A valine ends the chain of this target, a polyhydroxyalkanoic acid system protein from Acidobacteriota, offering a greasy side chain beside a helix that carries lysine and glutamine. The binder set against it is a nanobody. Every structure and binding effect described here comes from a model, and none should be taken as an experimental result.

Target: MRGATGTGPVVGLRRMSTLTIEVPTIKGMDDLRETLDAALHEEFPGGMLKWRWEGDVIELWGPGAKGRILREEGQLVGRADLGPPASLMRPVIEKKMTRVLQKVAV

Starting nanobody: QVQLQESGGGLVQTGGSLRLSCKASGRTSSIFGMAWSRQAPGKQREFVASIILGNGNTYYSGSVKGRFTVSRDNAKETVYLQMNDLKPEDSAVYYCAAAVRVLVGGRPKLKLYWGRGTQVTVSS

The predicted pose of the binder on its target:
Amino acid sequence: MRGATGTGPVVGLRRMSTLTIEVPTIKGMDDLRETLDAALHEEFPGGMLKWRWEGDVIELWGPGAKGRILREEGQLVGRADLGPPASLMRPVIEKKMTRVLQKVAV
Amino acid sequence: QVQLQESGGGLVQTGGSLRLSCKASGRTSSIFGMAWSRQAPGKQREFVASIILGNGNTYYSGSVKGRFTVSRDNAKETVYLQMNDLKPEDSAVYYCAAAVRVLVGGRPKLKLYWGRGTQVTVSS
């Protein structure tokens, strides 16, 4: 039954899409700090992606994007909400962020 | 598809040295990197050292930096952990890990394989 799940007006057709990347790691965030900053600079040159460490979490943002990188239960996890223009580049962003996380996880 | 066997653990006095070995077998050509972790009783498993097989870069936790050295012998598919200036705090089961790149649904993923561990005991 379609109506049981929240029939409503077409709101949020241009809502942000969610991106989640999980990579197993044996490292703690203290062991990741130096290499993670370097990997982000390497994969996202040009200044459109910005980030800031907040304790053991990295907050990230750019045009149409915001996200976090953190460690959960043996995983290095990247989570982001992508709206335009970032949502139009989702496959590229996912590929680049996957490379960052996999590179530093070991 | 990858099996890891650690060896070289034992009992040593404070200030002494040990060399651990980890031999990988199976589909070893797919290994991206190898690492050592350790776990003492009642504590969480913690990172010790790692080596990326493609470029040879090594990484160390702060607690072992300057005392431990990770290295490899590609001919034997073996990774070593040279542990010098050992302290009682280094007593733990040491585990070898291998990170393998696999494709899941066409997407690259890392999978970790673990060895059975080798006990290191450092006496006062």
């Amino acid at each position: 039954m379609r109506g049981a799940t929240g029939t409503g007006p077409v709101v949020g057709l241009r809502r942000m899409s969610t991106l989640t990347i999980e990579v197993p790691t044996i490292k703690g965030m203290d062991d990741l700090r130096e290499t993670l900053d370097a990997a982000l600079h390497e994969e996202f040159p040009g200044g459109m992606l910005k980030w800031r460490w907040e304790g053991d979490v990295i907050e990230l943002w750019g045009p149409g994007a915001k996200g976090r990188i953190l460690r959960e239960e043996g995983q290095l996890v990247g989570r982001a909400d992508l709206g335009p223009p970032a949502s139009l580049m989702r496959p590229v962003i996912e590929k680049k962020m996957t490379r960052v996380l996999q590179k530093v996880a070991v | 598809q990858v099996q890891l066997q650690e060896s070289g653990g034992g009992l040593v006095q404070t200030g002494g040295s040990l060399r651990l070995s980890c031999k990988a077998s199976g589909r070893t050509s797919s290994i991206f990197g190898m690492a050592w972790s350790r776990q003492a009783p009642g504590k969480q498993r913690e990172f010790v050292a790692s080596i990326i097989l493609g470029n040879g870069n090594t990484y160390y936790s702060g607690s072992v930096k300057g005392r431990f050295t990770v290295s490899r012998d590609n001919a034997k598919e073996t990774v070593y952990l040279q542990m010098n200036d050992l302290k009682p705090e280094d007593s733990a089961v040491y585990y070898c890990a291998a990170a393998v790149r696999v494709l899941v649904g066409g997407r690259p993923k890392l999978k970790l394989y673990w060895g059975r561990g080798t006990q290191v005991t450092v006496s006062s």

Numbering runs sequentially along each chain, without antibody conventions, and all substitutions are in the binder. At the start, binder F32, S50, I52 and A99 surround that valine, target V106. Framework residues F47 and W114 cover target I26, while L110 and L112 in CDR3 lie against target P24. Each round is compared with the working design, the best so far.

What does F32T+A35K do to the starting design? The pair brings a predicted loss and is dropped. In CDR1, F32 rests on target V106, whereas T32 only grazes target I26. K35 touches I26 as alanine did, but brings a charge to a hydrophobic residue. The whole binder also sits differently, so neither substitution can be singled out.

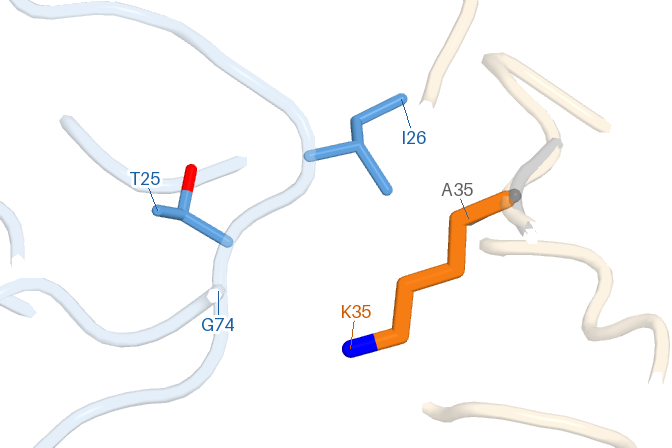
A35K near target T25, I26 and G74, with the old binder laid onto the new pose; in the close-ups, old side chains are gray, new ones orange and target residues blue. The close-ups each come from a single predicted structure, whose polar contacts are dashed; the text follows the consensus of the predictions, so the two can differ.

How does N55D+L110M fare? It is predicted to bind better and becomes the working design. N55 in CDR2 has no lasting partner, but D55 forms a salt bridge with target K103. The flexible M110 keeps leucine's contacts with target V23, P24 and Q102 and also reaches V106. Binder K65 pairs with target E34, although binder P108 loses its backbone hydrogen bond to Q102. Charge pairing and fuller packing may both help.

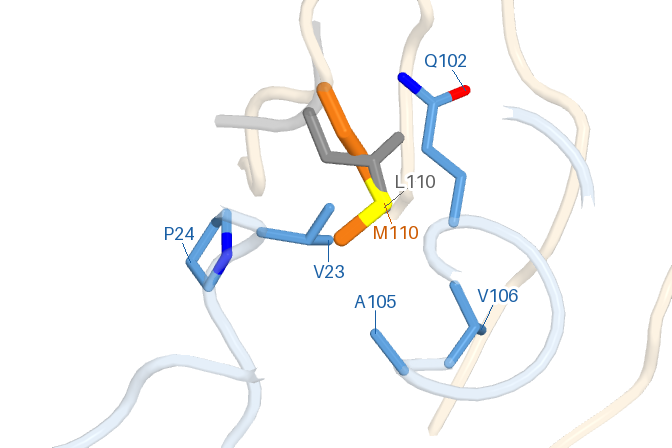
L110M with target V23, P24, Q102, A105 and V106.

What follows from F32S+M34V+D55W? A large predicted loss, so none is kept. Serine gives up the ring's contacts with target Q102 and V106, and uncharged W55 merely brushes target K103, its salt bridge gone. Binder position 34 hardly meets V106 with either side chain. The missing ring and acid are the likelier causes.

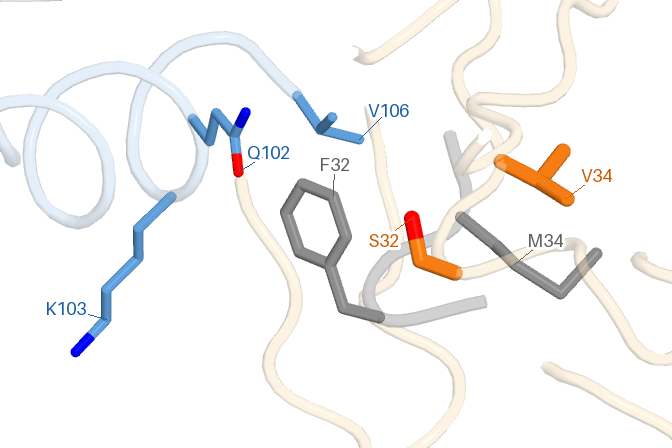
F32S+M34V with target Q102, K103 and V106.

Consider R101V+R107K, both in CDR3: what is the effect? This variant is predicted to bind worse and is set aside. K107 preserves arginine's salt bridge to target E94, but valine's side chain cannot replace the hydrogen bond from R101 to target Q102. That suggests a polar group is useful at binder position 101.

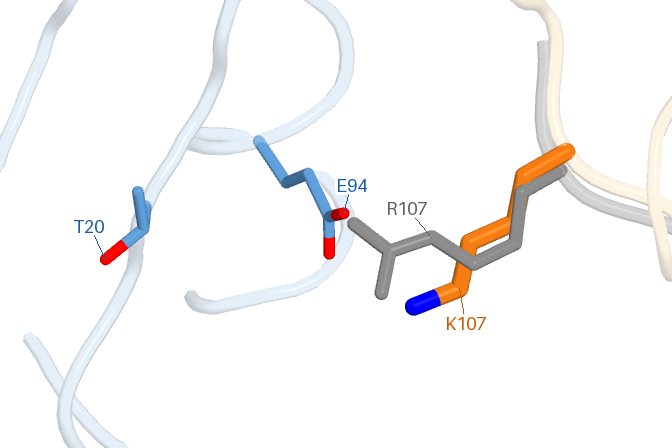
R107K with target T20 and E94.

Where does G33P+R107K+M110Q lead? To a large predicted loss, leaving the working design intact. P33 presses on target V106, which glycine scarcely reached, while binder F32 and I52 lose it. Polar Q110 retains target V23 and Q102 but releases P24 and V106, and this time K107 misses target E94. Proline may distort CDR1, and glutamine probably suits the greasy patch less than methionine.

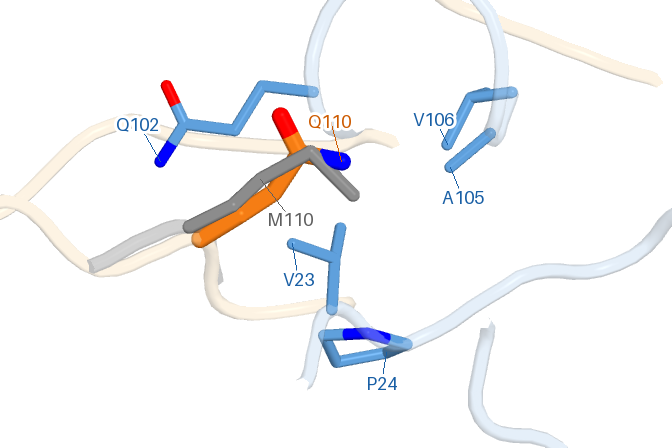
M110Q with target V23, P24, Q102, A105 and V106.

What happens with F32Q+S50I? The variant is predicted to bind far worse and is discarded. The model cannot place it reliably, so only the old contacts offer clues. F32 covers target Q102 and V106, and S50 in CDR2 hydrogen-bonds to the V106 backbone. The substitutions remove both the ring and the hydroxyl, and either might matter.

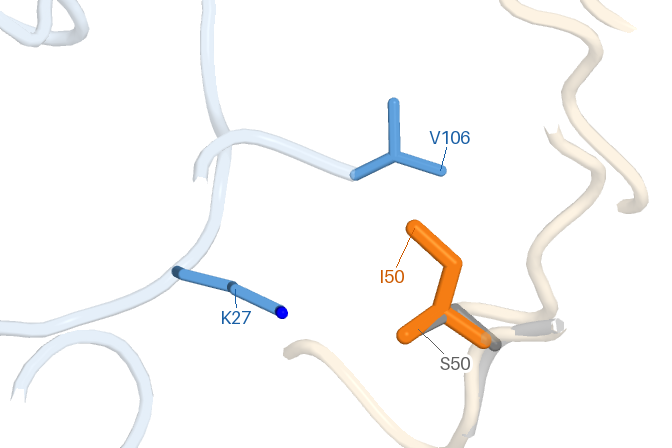
S50I near target K27 and V106, with the variant laid onto the earlier design's pose.

How does Y59N+R107Y compare? Predicted binding is about the same, and the pair is not adopted. In CDR2, N59 keeps tyrosine's contact with target T35 and adds hydrogen bonds to target K27 and E34. Y107 leans on target E94 but cannot form a salt bridge. The effects may cancel, or both may be small.

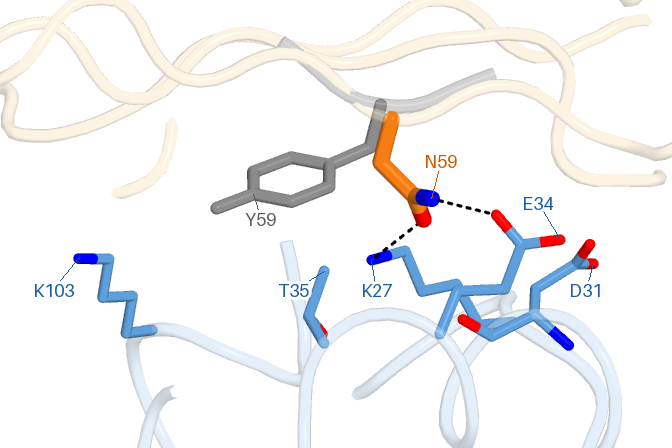
Y59N with target K27, D31, E34, T35 and K103.

What comes of F32L+I52S? The predicted loss is large, and both are rejected. F32 touches target Q102 and V106, and I52 in CDR2 touches K103 and V106; neither replacement holds on to the target. The salt bridges from binder D55 and K65 vanish too. Shrinking both side chains seems to loosen this whole region, even though leucine is hydrophobic.

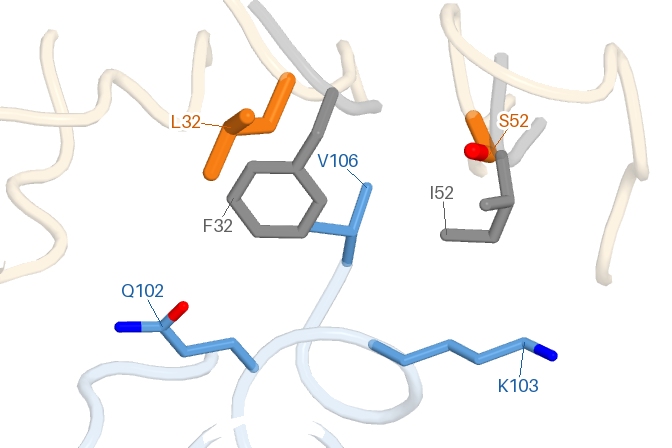
F32L+I52S with target Q102, K103 and V106.

What about F32Y+Y59Q+R101T? Together they give a predicted gain and are carried forward. Y32 preserves the ring's contacts with target Q102 and V106, and T101 still hydrogen-bonds to Q102. Q59 trades contact with target T35 for hydrogen bonds to K27, E34 and the D31 backbone. An amide can both donate and accept such bonds, which plausibly suits these mixed charges, though its share is not isolated. The gain comes despite binder R107 losing its salt bridge.

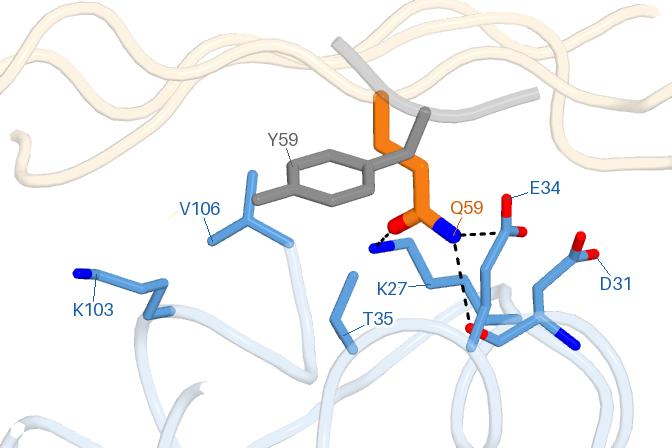
Y59Q with target K27, D31, E34, T35, K103 and V106.

How does the new working design respond to G33S+D55K? It is predicted to bind much worse, so neither stays. Lysine replaces the acid that paired with target K103 and finds no partner, perhaps because the like charges repel. S33 is as marginal at target V106 as glycine, yet binder Y32 and S50 both lose that valine, hinting at a shift in CDR1.

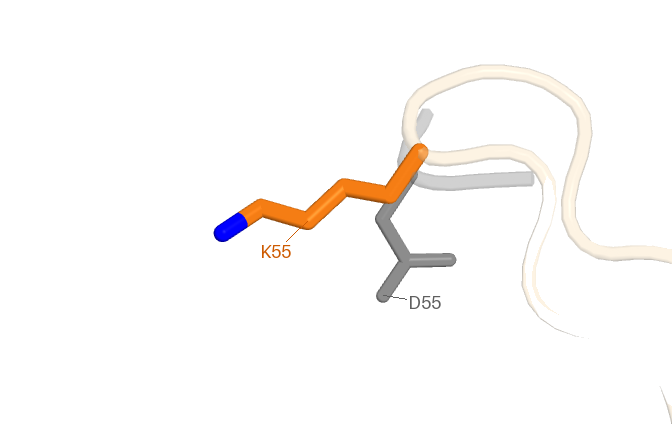
D55K, with the old binder laid onto the new pose and no target residue near enough to draw.

What is the result of Q59H+A99G? A predicted gain, and this becomes the working design. H59 keeps the hydrogen bonds to target K27 and E34, gives up the one to the D31 backbone, and lays its ring against K27, D31 and T35. It appears to combine polar bonding with packing. Binder position 99 in CDR3 only skims target V106 before and after, so contacts do not reveal what glycine contributes.

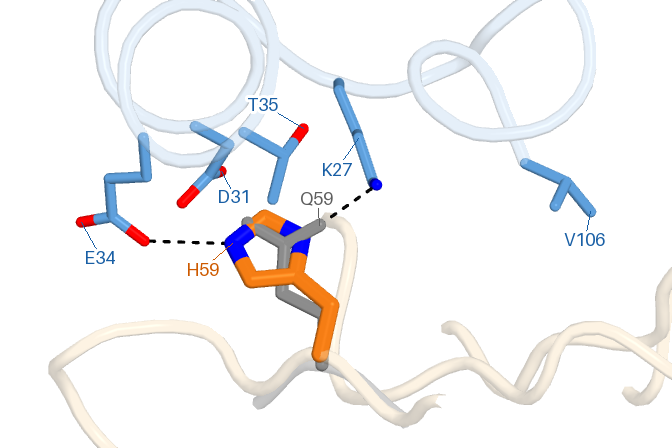
Q59H with target K27, D31, E34, T35 and V106.

What do two arginines, S50R+D55R, do? Predicted binding hardly moves, and the working design stands. D55 pairs with target K103 but lies near the like-charged E42; R55 pairs with E42 instead. R50 swaps serine's hydrogen bond to the target V106 backbone for one to the K103 backbone and rests on V106, though near positive target K27. Binder position 55 can evidently find a partner of either sign, at least alongside R50.

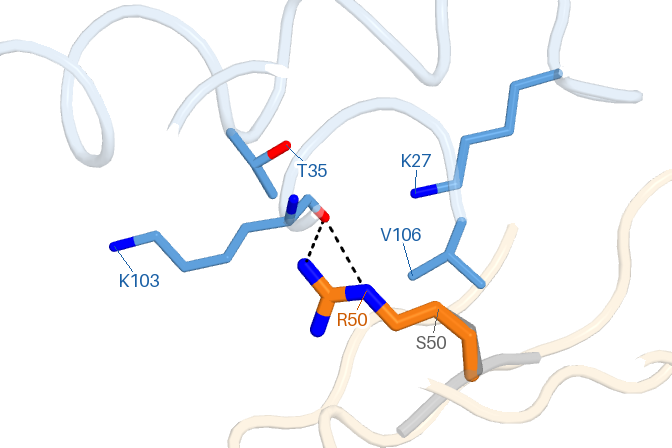
S50R with target K27, T35, K103 and V106.

And Y32R+S50G? This is a large predicted loss, with no dependable placement on the target, and it is abandoned. The ring against target Q102 and the hydroxyl bonded to the V106 backbone are both removed. Arginine might also sit poorly near the lysine and arginine of that target helix, but without a pose this remains a guess.

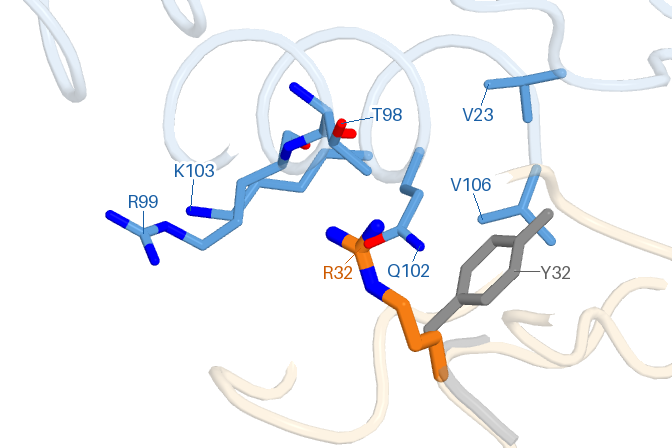
Y32R near target V23, T98, R99, Q102, K103 and V106, with the variant laid onto the earlier design's pose.

How does G33M+M34Y turn out in CDR1? It is predicted to bind far worse and is not retained. Both original residues only brush target V106, and the variant settles into no trustworthy pose, so contacts explain little. Position 34 usually points into a nanobody's core, and extra bulk there or at 33 could displace the loop.

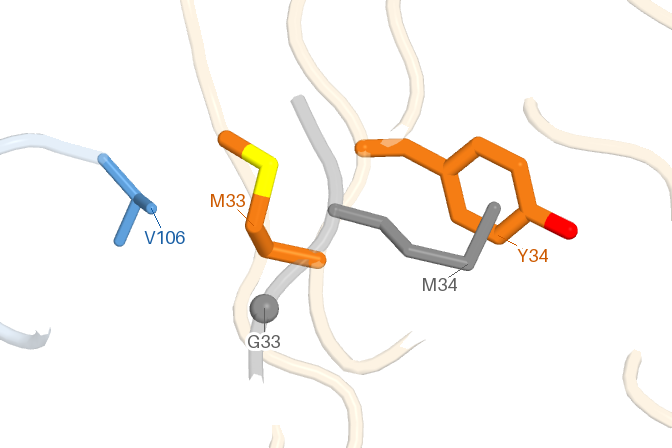
G33M+M34Y with target V106.

What is the effect of Y32W+G99N? A predicted loss, so the working design is unchanged. W32 extends tyrosine's contact with target Q102 to V23 and V106, and N99 also meets V106. However, binder D55 loses its salt bridge to target K103, and binder T101 its hydrogen bond to Q102. The added bulk seems to buy packing at the expense of polar pairings.

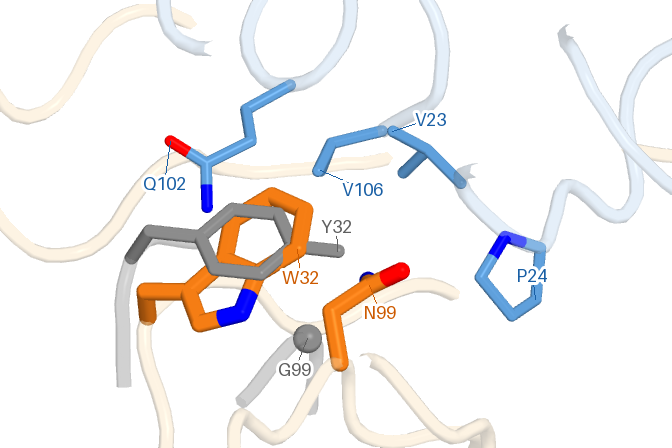
Y32W+G99N with target V23, P24, Q102 and V106.

Where does Y32H+R107G leave things? The pair is predicted to bind much worse and is dropped. H32 lies against target K103 instead of Q102, and binder H59 loses its hydrogen bonds to target K27 and E34. Binder position 107 has no stable contact either way. The smaller ring may reseat the binder, though glycine could also loosen CDR3.

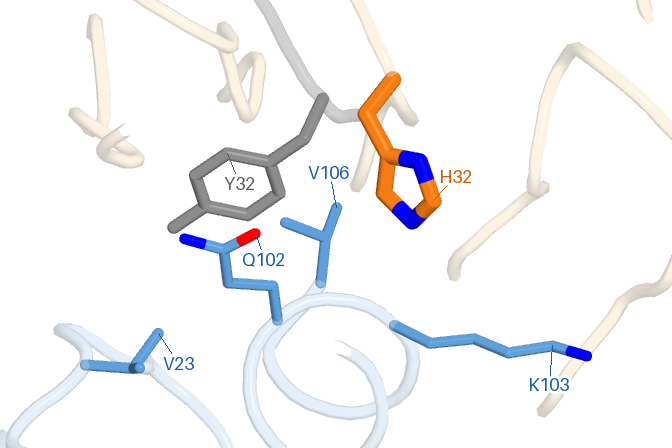
Y32H with target V23, Q102, K103 and V106.

What if H59Y+M110L restores two starting residues? The predicted loss is large, so histidine and methionine remain. Y59 touches only target T35, without the hydrogen bonds to K27 and E34. L110 keeps target V23 but lacks methionine's contacts with T98 and Q102. This agrees with the earlier predicted gains at both positions, without separating their shares.

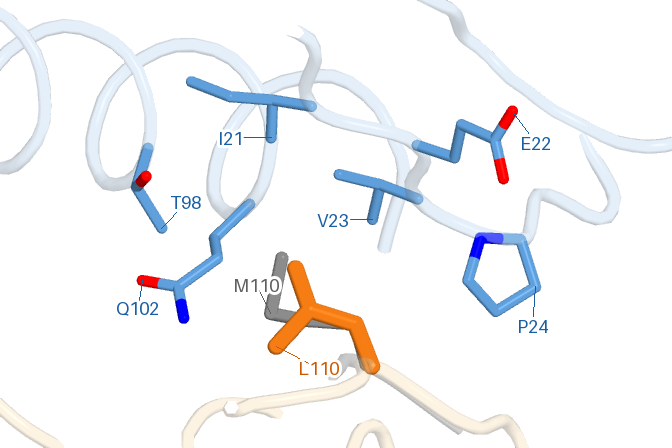
M110L with target I21, E22, V23, P24, T98 and Q102.

How does I52D+G99L+R107D perform? It is predicted to bind far worse and is discarded. Isoleucine rests against target K103, while D52 only grazes it and forms no salt bridge despite the opposite charge. L99 reaches target A105, position 107 stays unengaged, and binder H59 loses its hydrogen bond to target K27. Position 52 probably needs hydrophobic bulk more than charge.

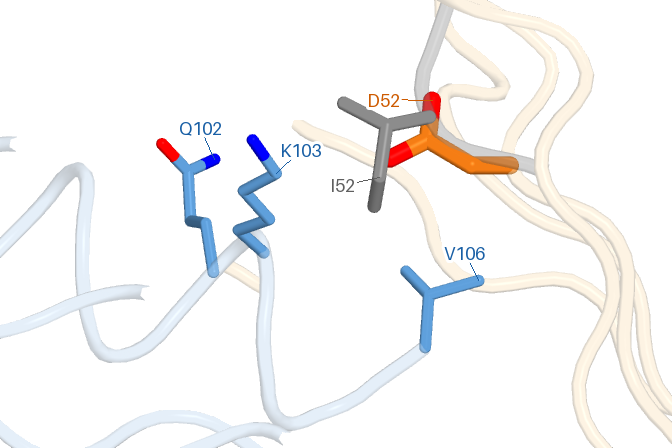
I52D with target Q102, K103 and V106.

What does Y32K+L112N bring? A large predicted loss, and neither is kept. No reliable pose emerges. Y32 covers target Q102 and L112 covers target P24, so the likely cost is replacing those packing surfaces with a charged chain and a small amide.

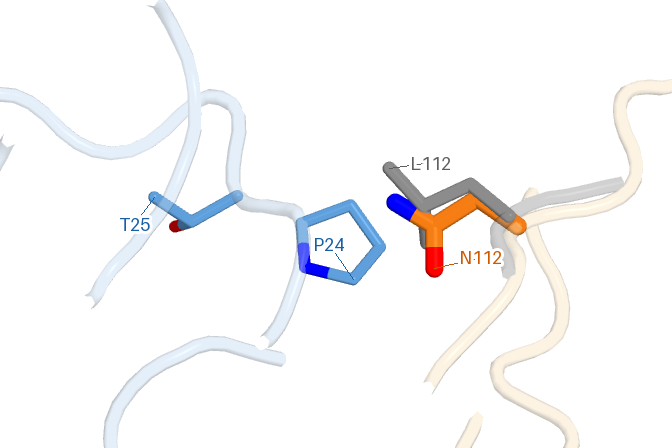
L112N near target P24 and T25, with the variant laid onto the earlier design's pose.

The best design overall carries F32Y+N55D+Y59H+A99G+R101T+L110M. It is predicted to bind far better than the start, and its interface is modelled with confidence.

Final nanobody: QVQLQESGGGLVQTGGSLRLSCKASGRTSSIYGMAWSRQAPGKQREFVASIILGDGNTHYSGSVKGRFTVSRDNAKETVYLQMNDLKPEDSAVYYCAAGVTVLVGGRPKMKLYWGRGTQVTVSS

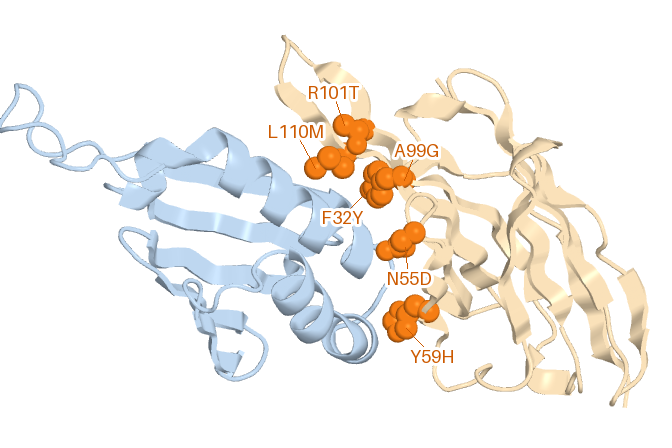
The whole final complex, with the target pale blue, the binder pale orange and side chains that differ from the start as orange spheres.

Because substitutions always come in groups, the preferences of this target are inferences. The predictions favor tyrosine or phenylalanine at binder position 32 against target Q102, with a hydrogen-bonding side chain such as T101 nearby. They favor hydrophobic I52 and acidic D55 at target K103, although arginines at 50 and 55 together do about as well. Binder position 50 does best when it can hydrogen-bond to the backbone near the target's end. Among target K27, D31, E34 and T35, the preferred residue is H59, which both bonds and packs. Hydrophobic binder residues complete the interface: M110 at target V23, T98 and Q102, L112 at P24, and the untested F47 and W114 at I26.

The predictions argue against other residues at binder position 32, against replacing G33, against bulk at 99, and against polar side chains at 52, 110 or 112. A salt bridge from binder position 107 appears dispensable, and extra packing looks like a poor trade when it displaces the polar bonds to target Q102 and K103.